Residue changes in a nanobody against a tapeworm fatty-acid binding protein

The target is a cytosolic fatty-acid binding domain protein from Diphyllobothriidae, a family of tapeworms. Proteins of this kind carry fatty acids inside the cell.

Target sequence: MDAFVGSWKLENSVGYEDYLARIGVGLITRKALNGVKPTLTISLLGEKYVMKEESKIKSTVTVFEMGVPFDELTPAGQPVKSVITLEGLEMKQVQTGPLKKIEITRVVDGANLKTVIRVDEITCQRTYMRLM

The binder is a nanobody of 122 residues, numbered sequentially along the chain rather than by an antibody scheme.

Starting binder sequence: EVQLQASGGGLVQAGGSLRLSCAASGSTFTLFEGAWYRQSPGKERELVAKSLGRLISYADSVKGRFTISNDAAKNTVDLQMNSLKPEDTAVYYCNAEIIRGRRPTGPVEEVWGQGTQVTVSS

This is the structural model for those sequences.
């Protein structure tokens, strides 16, 4: 849990554009999103968690409780139900929409936060480097 | 809508202490990040301290002397200022980042409080 707390800068991304295309993000937007390296900040806010994602094109924040379902939008603007859980050293997120199930796994490995996004047969890997 | 009320400024001798308080109120919101900035005459506004829950950062010039603290239940962002120096003289502004309504996810919105004068005499 405390291992995830910090600010993380995107360093490497593989398969992100394919993921964005699969969930319905248009060409111009997915090129723009694939071209930025956002900063992800994870912290504790009382008994809740906060994830803030910042880039020069947009900044969004999510405040959530482990195991408690919440509504959010995919990068394509589609509504999904999301649940985030902590299983051992893995932070797992399941997004369930009307058409697709998206699975996101986050693991801290030394100075890296490794994120894997799975939808259908597509796997996207994004590696962040700790800033603080 | 959402307003920040800052208080606690004043005149103090070098070496003294002051506590600035910032309270957010208004329509339903979640405050997830709070900050204090300051602006001296003839200078640009600078970040003094920032807190996103347990993540805290300070300007180099105030490290070890100032402490920022948040109370999420009370929607307050406080700045304890110890070992004050004449160069800390400035107008101090609190700043908050919020999500409006009861939504768990949304765009970051920024709110500013009014300035409060801190004057540190030799």
């Amino acid at each position: 849990m405390d291992a995830f707390v910090g600010s993380w800068k995107l360093e490497n991304s593989v398969g992100y554009e394919d993921y964005l295309a699969r969930i319905g993000v248009g060409l111009i937007t997915r090129k723009a999103l694939n071209g930025v390296k956002p900063t992800l900040t994870i912290s504790l806010l009382g008994e809740k968690y906060v994830m803030k994602e910042e880039s020069k094109i947009k900044s969004t924040v999510t405040v959530f409780e482990m195991g408690v379902p919440f509504d959010e939008l995919t990068p394509a603007g589609q509504p999904v139900k999301s649940v985030i859980t902590l299983e051992g050293l893995e932070m797992k997120q399941v997004q369930t929409g009307p058409l697709k199930k998206i699975e996101i796994t986050r693991v801290v490995d030394g100075a890296n936060l490794k994120t894997v996004i799975r939808v259908d047969e597509i796997t996207c890997q994004r590696t962040y480097m700790r800033l603080m | 809508e959402v307003q920040l009320q800052a208080s606690g400024g004043g005149l103090v001798q070098a070496g003294g202490s002051l506590r600035l308080s910032c309270a957010a109120s208004g329509s339903t919101f979640t405050l997830f990040e709070g900050a204090w900035y300051r602006q001296s005459p003839g200078k640009e506004r600078e970040l003094v301290a920032k807190s996103l829950g347990r993540l805290i950062s300070y300007a180099d010039s105030v490290k070890g002397r100032f402490t920022i603290s948040n109370d999420a239940a009370k929607n307050t962002v406080d700045l304890q200022m110890n070992s004050l120096k004449p160069e800390d003289t400035a107008v101090y502004y609190c700043n908050a980042e919020i999500i409006r309504g009861r939504r768990p996810t949304g765009p970051v919105e920024e709110v500013w409080g009014q300035g409060t004068q801190v004057t540190v005499s030799s």

The complexes described here are computer models, and the changes in binding are calculated from those models, not measured at the bench.

In the starting model, the nanobody lies mainly against strands of the target, using all three of its binding loops. In CDR1, the binder's Phe32 rests on the target's Val50 and Val61, while Glu33 forms a salt bridge with the target's Lys52. In CDR2, Leu52 covers the target's Thr41, Val50 and Lys52, Arg54 forms a salt bridge with Asp2 and backbone hydrogen bonds with Ser43 and Leu44, and Leu55 touches Val5, Gly6 and Ser43. In CDR3, Glu97 forms a second salt bridge with Lys52, and Ile99 meets Val61. Further along that loop, Pro104 and Gly106 share backbone-to-backbone hydrogen bonds with the target's Val63 and Val61, Thr105 bonds to Thr62, and Val108 lies over Lys52, Ser59, Thr60 and Val61.

Round 1 makes the swap G106L in CDR3. Gly106 has no side chain to offer, and its contribution is the backbone hydrogen bond with the target's Val61. The swap is expected to hurt, and the running best stays as it was. Leu106 loses that hydrogen bond and only grazes Ser59, Thr60 and Val61 of the target, while the neighbouring bond between the binder's Pro104 and the target's Val63 also goes. A likely reason is that the bulkier side chain does not fit where the two backbones meet.

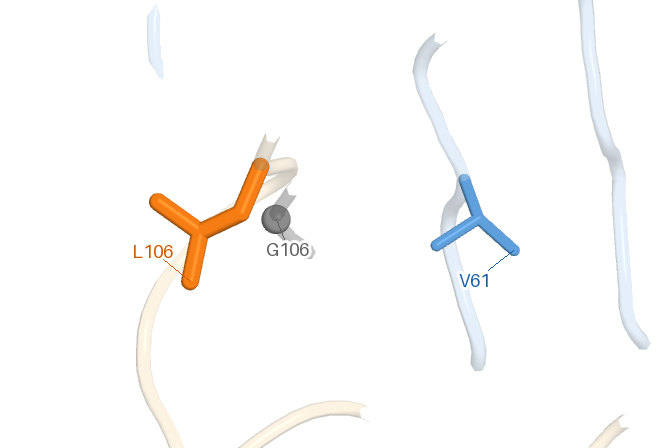
Close-up of G106L beside the target's Val61, with the old side chain in gray, the new one in orange and the target in blue. In every panel, a dashed line is a polar contact in that particular model; some don't hold up in repeat predictions, and the text doesn't count them.

Round 2 combines F32V/L55S/T105K. Phe32 covers the target's Val50 and Val61, Leu55 touches Val5, Gly6 and Ser43, and Thr105 bonds to Thr62. The predicted effect of the three together is strongly negative, so none is kept. Lys105 does gain a salt bridge with the target's Glu72, but Val32 reaches only Val61, and Ser55 keeps just a backbone hydrogen bond to Ser43. The new charge pair probably does not make up for the lost nonpolar contact, though the round cannot say which swap does the most harm.

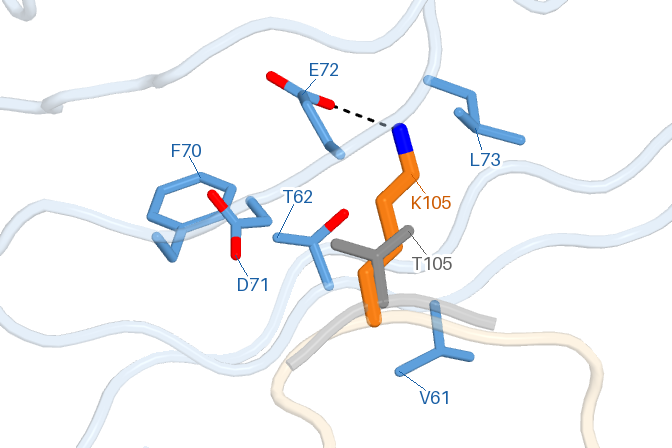
Close-up of T105K, with the target's Val61, Thr62, Phe70, Asp71, Glu72 and Leu73.

Round 3 combines F32L/L52H/I99M. Phe32 again starts on the target's Val50 and Val61, Leu52 on Thr41, Val50 and Lys52, and Ile99 on Val61. This set is expected to hurt badly, and the running best is unchanged. Both Leu32 and His52 lose contact with Val50, while Met99 still meets Val61. The binder's Glu97 also comes near the target's Glu54, a like charge. Less nonpolar cover over Val50 may be part of the problem, but the three swaps cannot be separated.

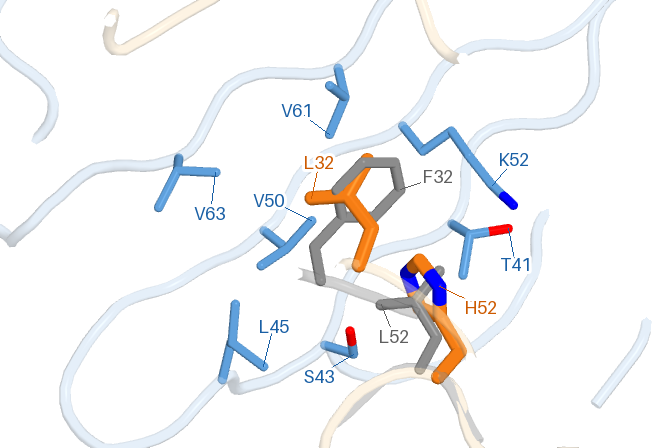
Close-up of L52H and F32L, with the target's Thr41, Ser43, Leu45, Val50, Lys52, Val61 and Val63.

Round 4 makes L55R alone. Leu55 is a nonpolar side chain in CDR2, lying against the target's Val5, Gly6 and Ser43. The predicted effect is strongly negative, and Leu55 stays. Arg55 still touches Gly6 and Ser43 but no longer Val5, and the salt bridge between the binder's Arg54 and the target's Asp2 disappears. A long charged side chain seems a poor replacement for a compact nonpolar one here.

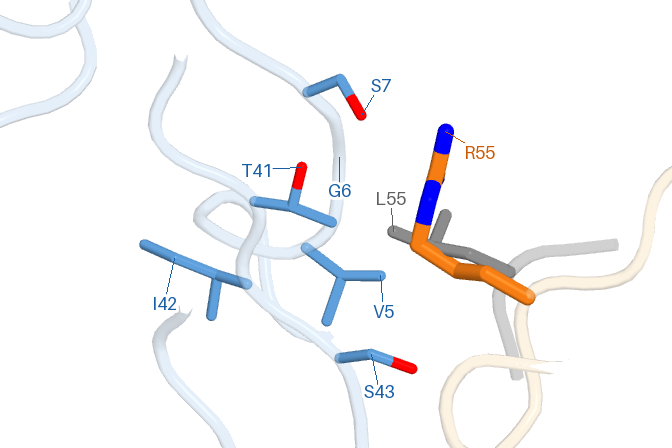
Close-up of L55R, with the target's Val5, Gly6, Ser7, Thr41, Ile42 and Ser43.

Round 5 makes R54G. Arg54 contributes a salt bridge to the target's Asp2, backbone hydrogen bonds with Ser43 and Leu44, and side-chain contact with Leu44. Its removal is expected to hurt badly, so Arg54 remains. The model no longer settles on a reliable placement for residue 54, which leaves no new contacts to read. Glycine has neither the charge nor the bulk of arginine, and this probably matters.

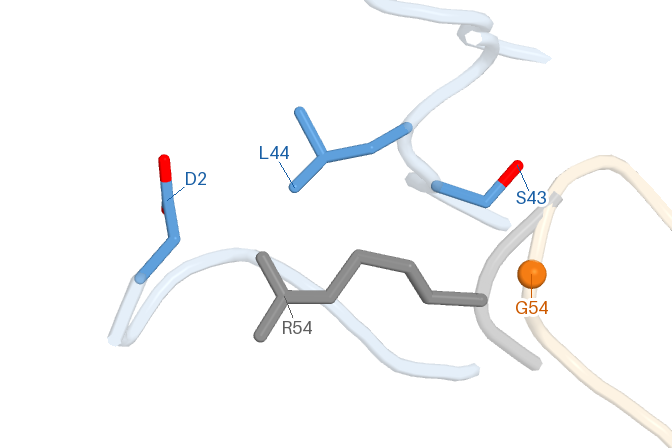
Close-up of R54G, with the target's Asp2, Ser43 and Leu44.

Round 6 combines I56V/I99Y/V108G. Ile56 only brushes the target's Met132, Ile99 rests on Val61, and Val108 spreads over Lys52, Ser59, Thr60 and Val61. Together they are expected to hurt, and the running best carries on without them. Tyr99 and Gly108 each make only slight contact with Val61, Val56 has no steady partner, and Thr105 loses its hydrogen bond to Thr62. Gly108 has no side chain to cover the strand, a plausible contributor, but the blame cannot be divided with certainty.

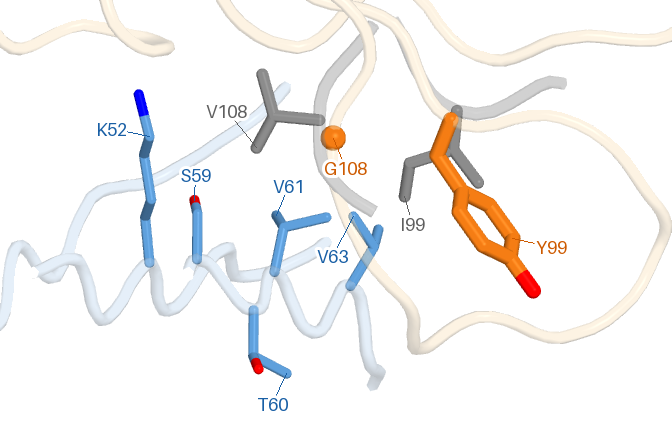
Close-up of V108G and I99Y, with the target's Lys52, Ser59, Thr60, Val61 and Val63.

Round 7 makes F32S, which tests the aromatic ring on the target's Val50 and Val61 by itself. The predicted effect is strongly negative, and Phe32 stays. Ser32 is left with faint contacts to Leu45, Val61 and Val63, and the binder's Val108 keeps its hold on Val61 but loses Lys52, Ser59 and Thr60. A small polar side chain is probably a weak match for these valines.

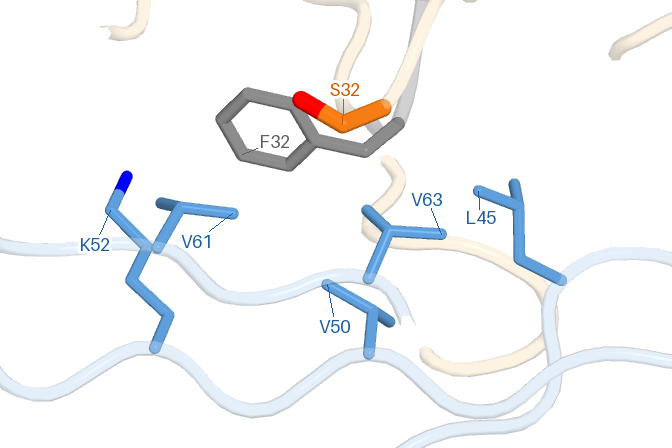
Close-up of F32S, with the target's Leu45, Val50, Lys52, Val61 and Val63.

Round 8 makes G53D in CDR2. Gly53 lies close to the target's Ser43, Leu44 and Leu45 but touches them only lightly. The swap is expected to hurt badly, and glycine is kept. No dependable position emerges for Asp53, so the contacts do not explain the result. A negative charge beside two leucines may simply be unwelcome.

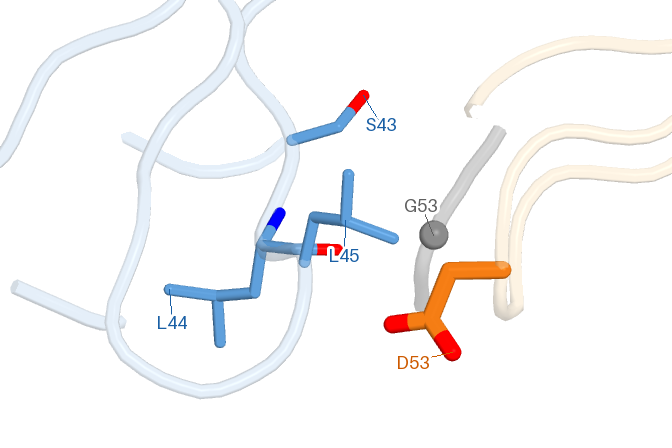
Close-up of G53D, with the target's Ser43, Leu44 and Leu45.

Round 9 combines L55Y/I99L/P104M. Leu55 touches the target's Val5, Gly6 and Ser43, Ile99 touches Val61, and Pro104 pairs with Val63 through its backbone while resting on Phe70. The trio is expected to help, and all three swaps are carried forward in a new running best. Tyr55 now covers Gly6, Ser7 and Thr41 and has a backbone hydrogen bond to Ser43. Leu99 reaches Val63 as well as Val61, and Met104 keeps its backbone bond while adding contact with Val63 and Phe64. The wider contact may explain the gain, but credit belongs to the set.

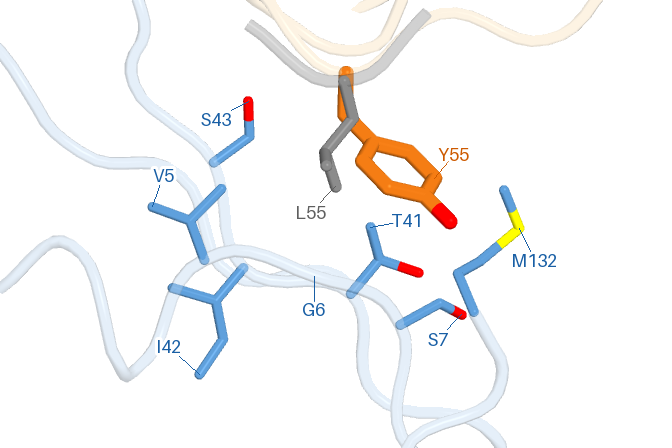
Close-up of L55Y, with the target's Val5, Gly6, Ser7, Thr41, Ile42, Ser43 and Met132.

Round 10 makes G106V on this new background. Gly106 still supplies its backbone hydrogen bond with the target's Val61. The predicted effect is negative, and the running best holds. Val106 loses the bond and only skims Ser59 and Thr60, while the binder's Thr105 loses its contacts with Val61 and Thr62. As with leucine at this position, added bulk is the likely obstacle.

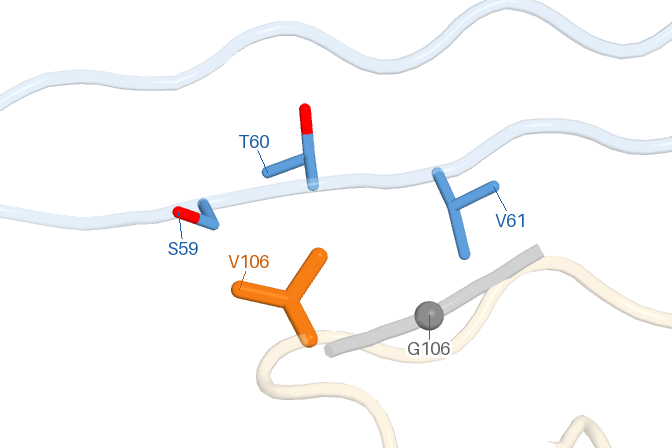
Close-up of G106V, with the target's Ser59, Thr60 and Val61.

Round 11 makes L52Y. Leu52 now covers the target's Thr41, Ser43, Val50 and Lys52, with a backbone hydrogen bond to Ser43. The swap is expected to make next to no difference, so Leu52 is retained. Tyr52 adds contact with Ile42 and side-chain hydrogen bonds to the backbone of Thr41 and Lys52, but the binder's Tyr55 gives up Gly6, Ser7 and Thr41. Gains and losses plausibly cancel.

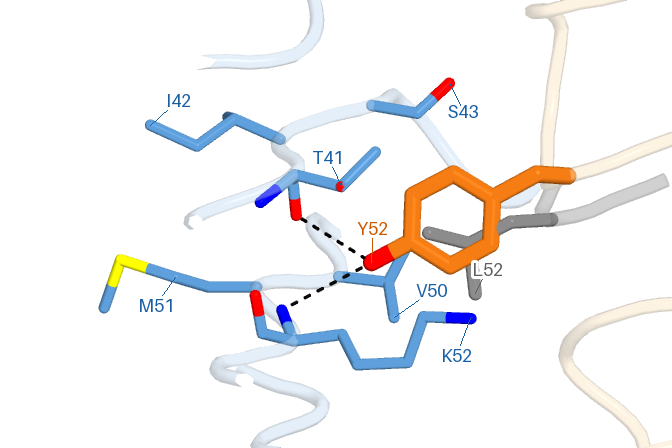
Close-up of L52Y, with the target's Thr41, Ile42, Ser43, Val50, Met51 and Lys52.

Round 12 makes M104A. Met104 shares a backbone hydrogen bond with the target's Val63 and lays its side chain on Val63, Phe64 and Phe70. The predicted effect is positive, and Ala104 joins the running best. It keeps the backbone bond and the contact with Phe70, while Phe32 regains Val50 and Val108 regains Thr60. The smaller side chain may let its neighbours settle better, even though it touches less itself.

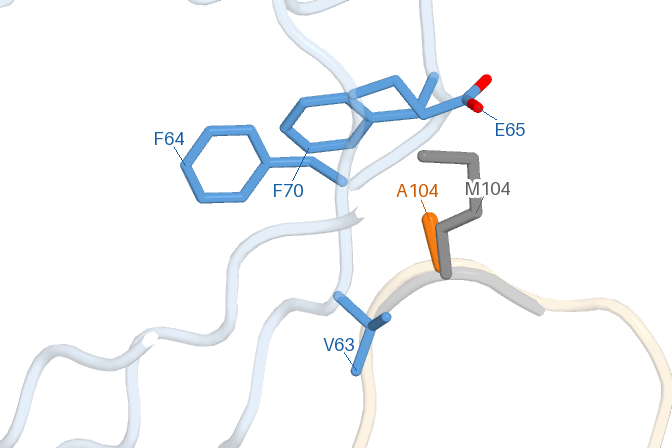
Close-up of M104A, with the target's Val63, Phe64, Glu65 and Phe70.

Round 13 makes G53S, a gentler change than aspartate at the position that lies lightly against the target's Ser43, Leu44 and Leu45. It is expected to hurt, and Gly53 stays. Ser53 gains contact with Leu44 and a hydrogen bond to its backbone, yet Leu52 and Arg54 both lose their backbone bonds to Ser43, and Leu52 also loses Val50. Even a small side chain here seems to disturb its neighbours.

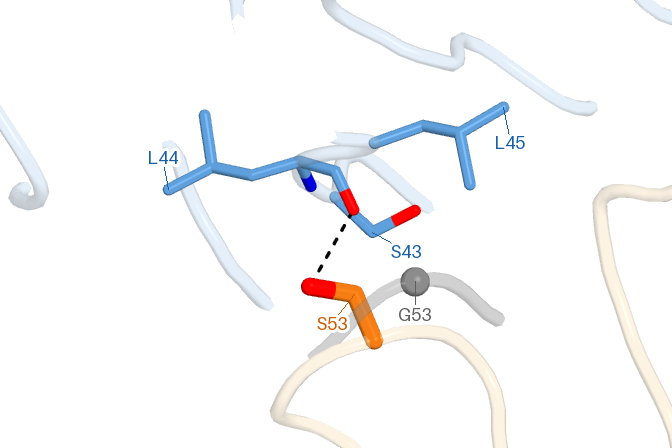
Close-up of G53S, with the target's Ser43, Leu44 and Leu45.

Round 14 makes F32L, now on its own. Phe32 is once more on the target's Val50 and Val61. The predicted effect is strongly negative, and the phenylalanine remains. Leu32 keeps Val61 but loses Val50, and the binder's Thr105 lets go of Thr62. Leucine is nonpolar too, so the size or aromatic character of phenylalanine probably counts.

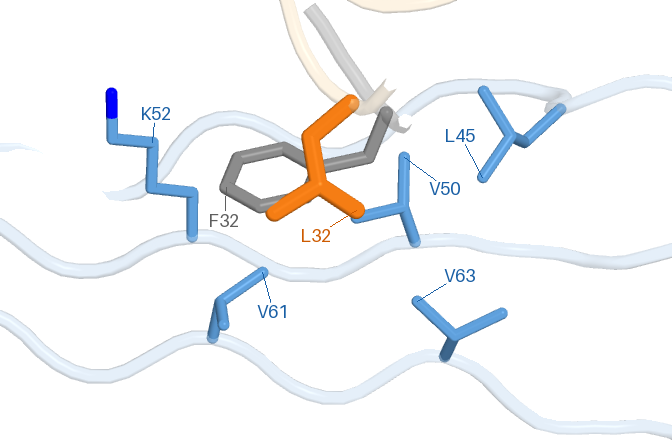
Close-up of F32L, with the target's Leu45, Val50, Lys52, Val61 and Val63.

Round 15 makes L52F. Leu52 covers the target's Thr41, Ser43, Val50 and Lys52 and holds Ser43 through its backbone. The swap is expected to help, and Phe52 enters the running best. It keeps all of those contacts and adds Ile42, although the salt bridge between the binder's Arg54 and the target's Asp2 is lost. The larger nonpolar surface is a reasonable explanation.

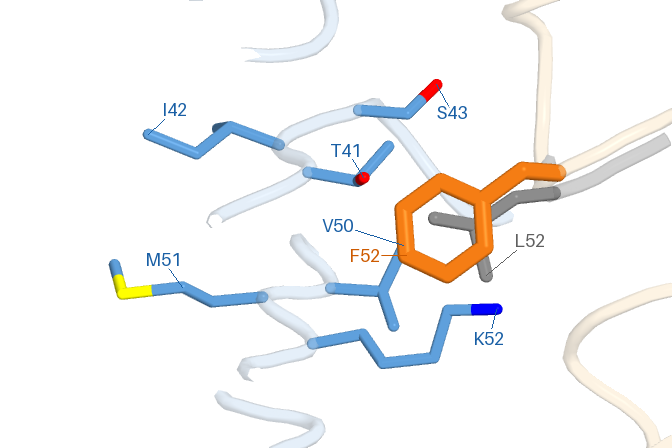
Close-up of L52F, with the target's Thr41, Ile42, Ser43, Val50, Met51 and Lys52.

The overall best is therefore the design from round 15, which differs from the start by L52F/L55Y/I99L/P104A. Its predicted improvement over the start is large, and the model places its interface with confidence. Whether it binds in reality is unknown.

Final binder sequence: EVQLQASGGGLVQAGGSLRLSCAASGSTFTLFEGAWYRQSPGKERELVAKSFGRYISYADSVKGRFTISNDAAKNTVDLQMNSLKPEDTAVYYCNAEILRGRRATGPVEEVWGQGTQVTVSS

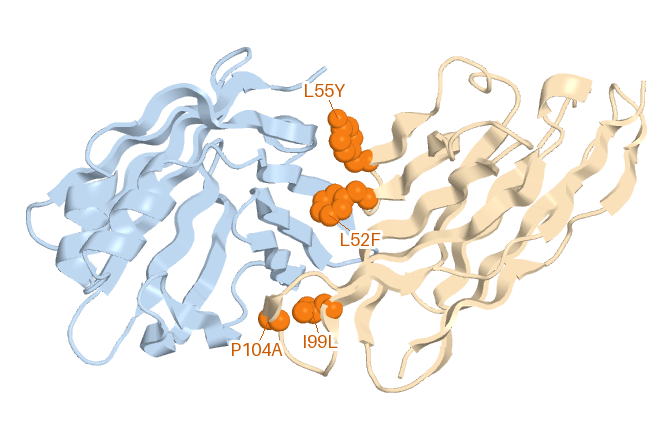
The whole final complex, with the target in pale blue, the binder in pale orange and the side chains that differ from the start as orange spheres.

What the predictions favor is a nonpolar, partly aromatic surface laid along the target's strands, held in place by backbone hydrogen bonds. Position 32 wants phenylalanine over the target's Val50 and Val61: leucine and serine each look much worse alone, and valine appears only in a losing set. Position 52 favors a large nonpolar side chain, with phenylalanine ahead of leucine and tyrosine about level with leucine; histidine was tried only in a losing set. At position 55, arginine is best avoided, while tyrosine came in with a winning trio and so has no separate proof.

The backbone needs room. Gly106 should stay glycine, since both leucine and valine are expected to hurt, and so should Gly53, where aspartate and serine both fail in the predictions. At position 104, alanine is favored over methionine, but it was never compared directly with the original proline. Arg54 is worth keeping, though its salt bridge to the target's Asp2 seems dispensable, as the final design lacks it.

Other positions are less settled. Leucine at 99 arrived with the winning trio, whereas methionine and tyrosine there were seen only in losing sets. Lysine at 105 and glycine at 108 likewise failed only in company, so keeping threonine and valine is the cautious choice. The binder's Glu33 and Glu97 both form salt bridges with the target's Lys52 in the final model; neither was varied, but opposite charge makes them sensible to keep.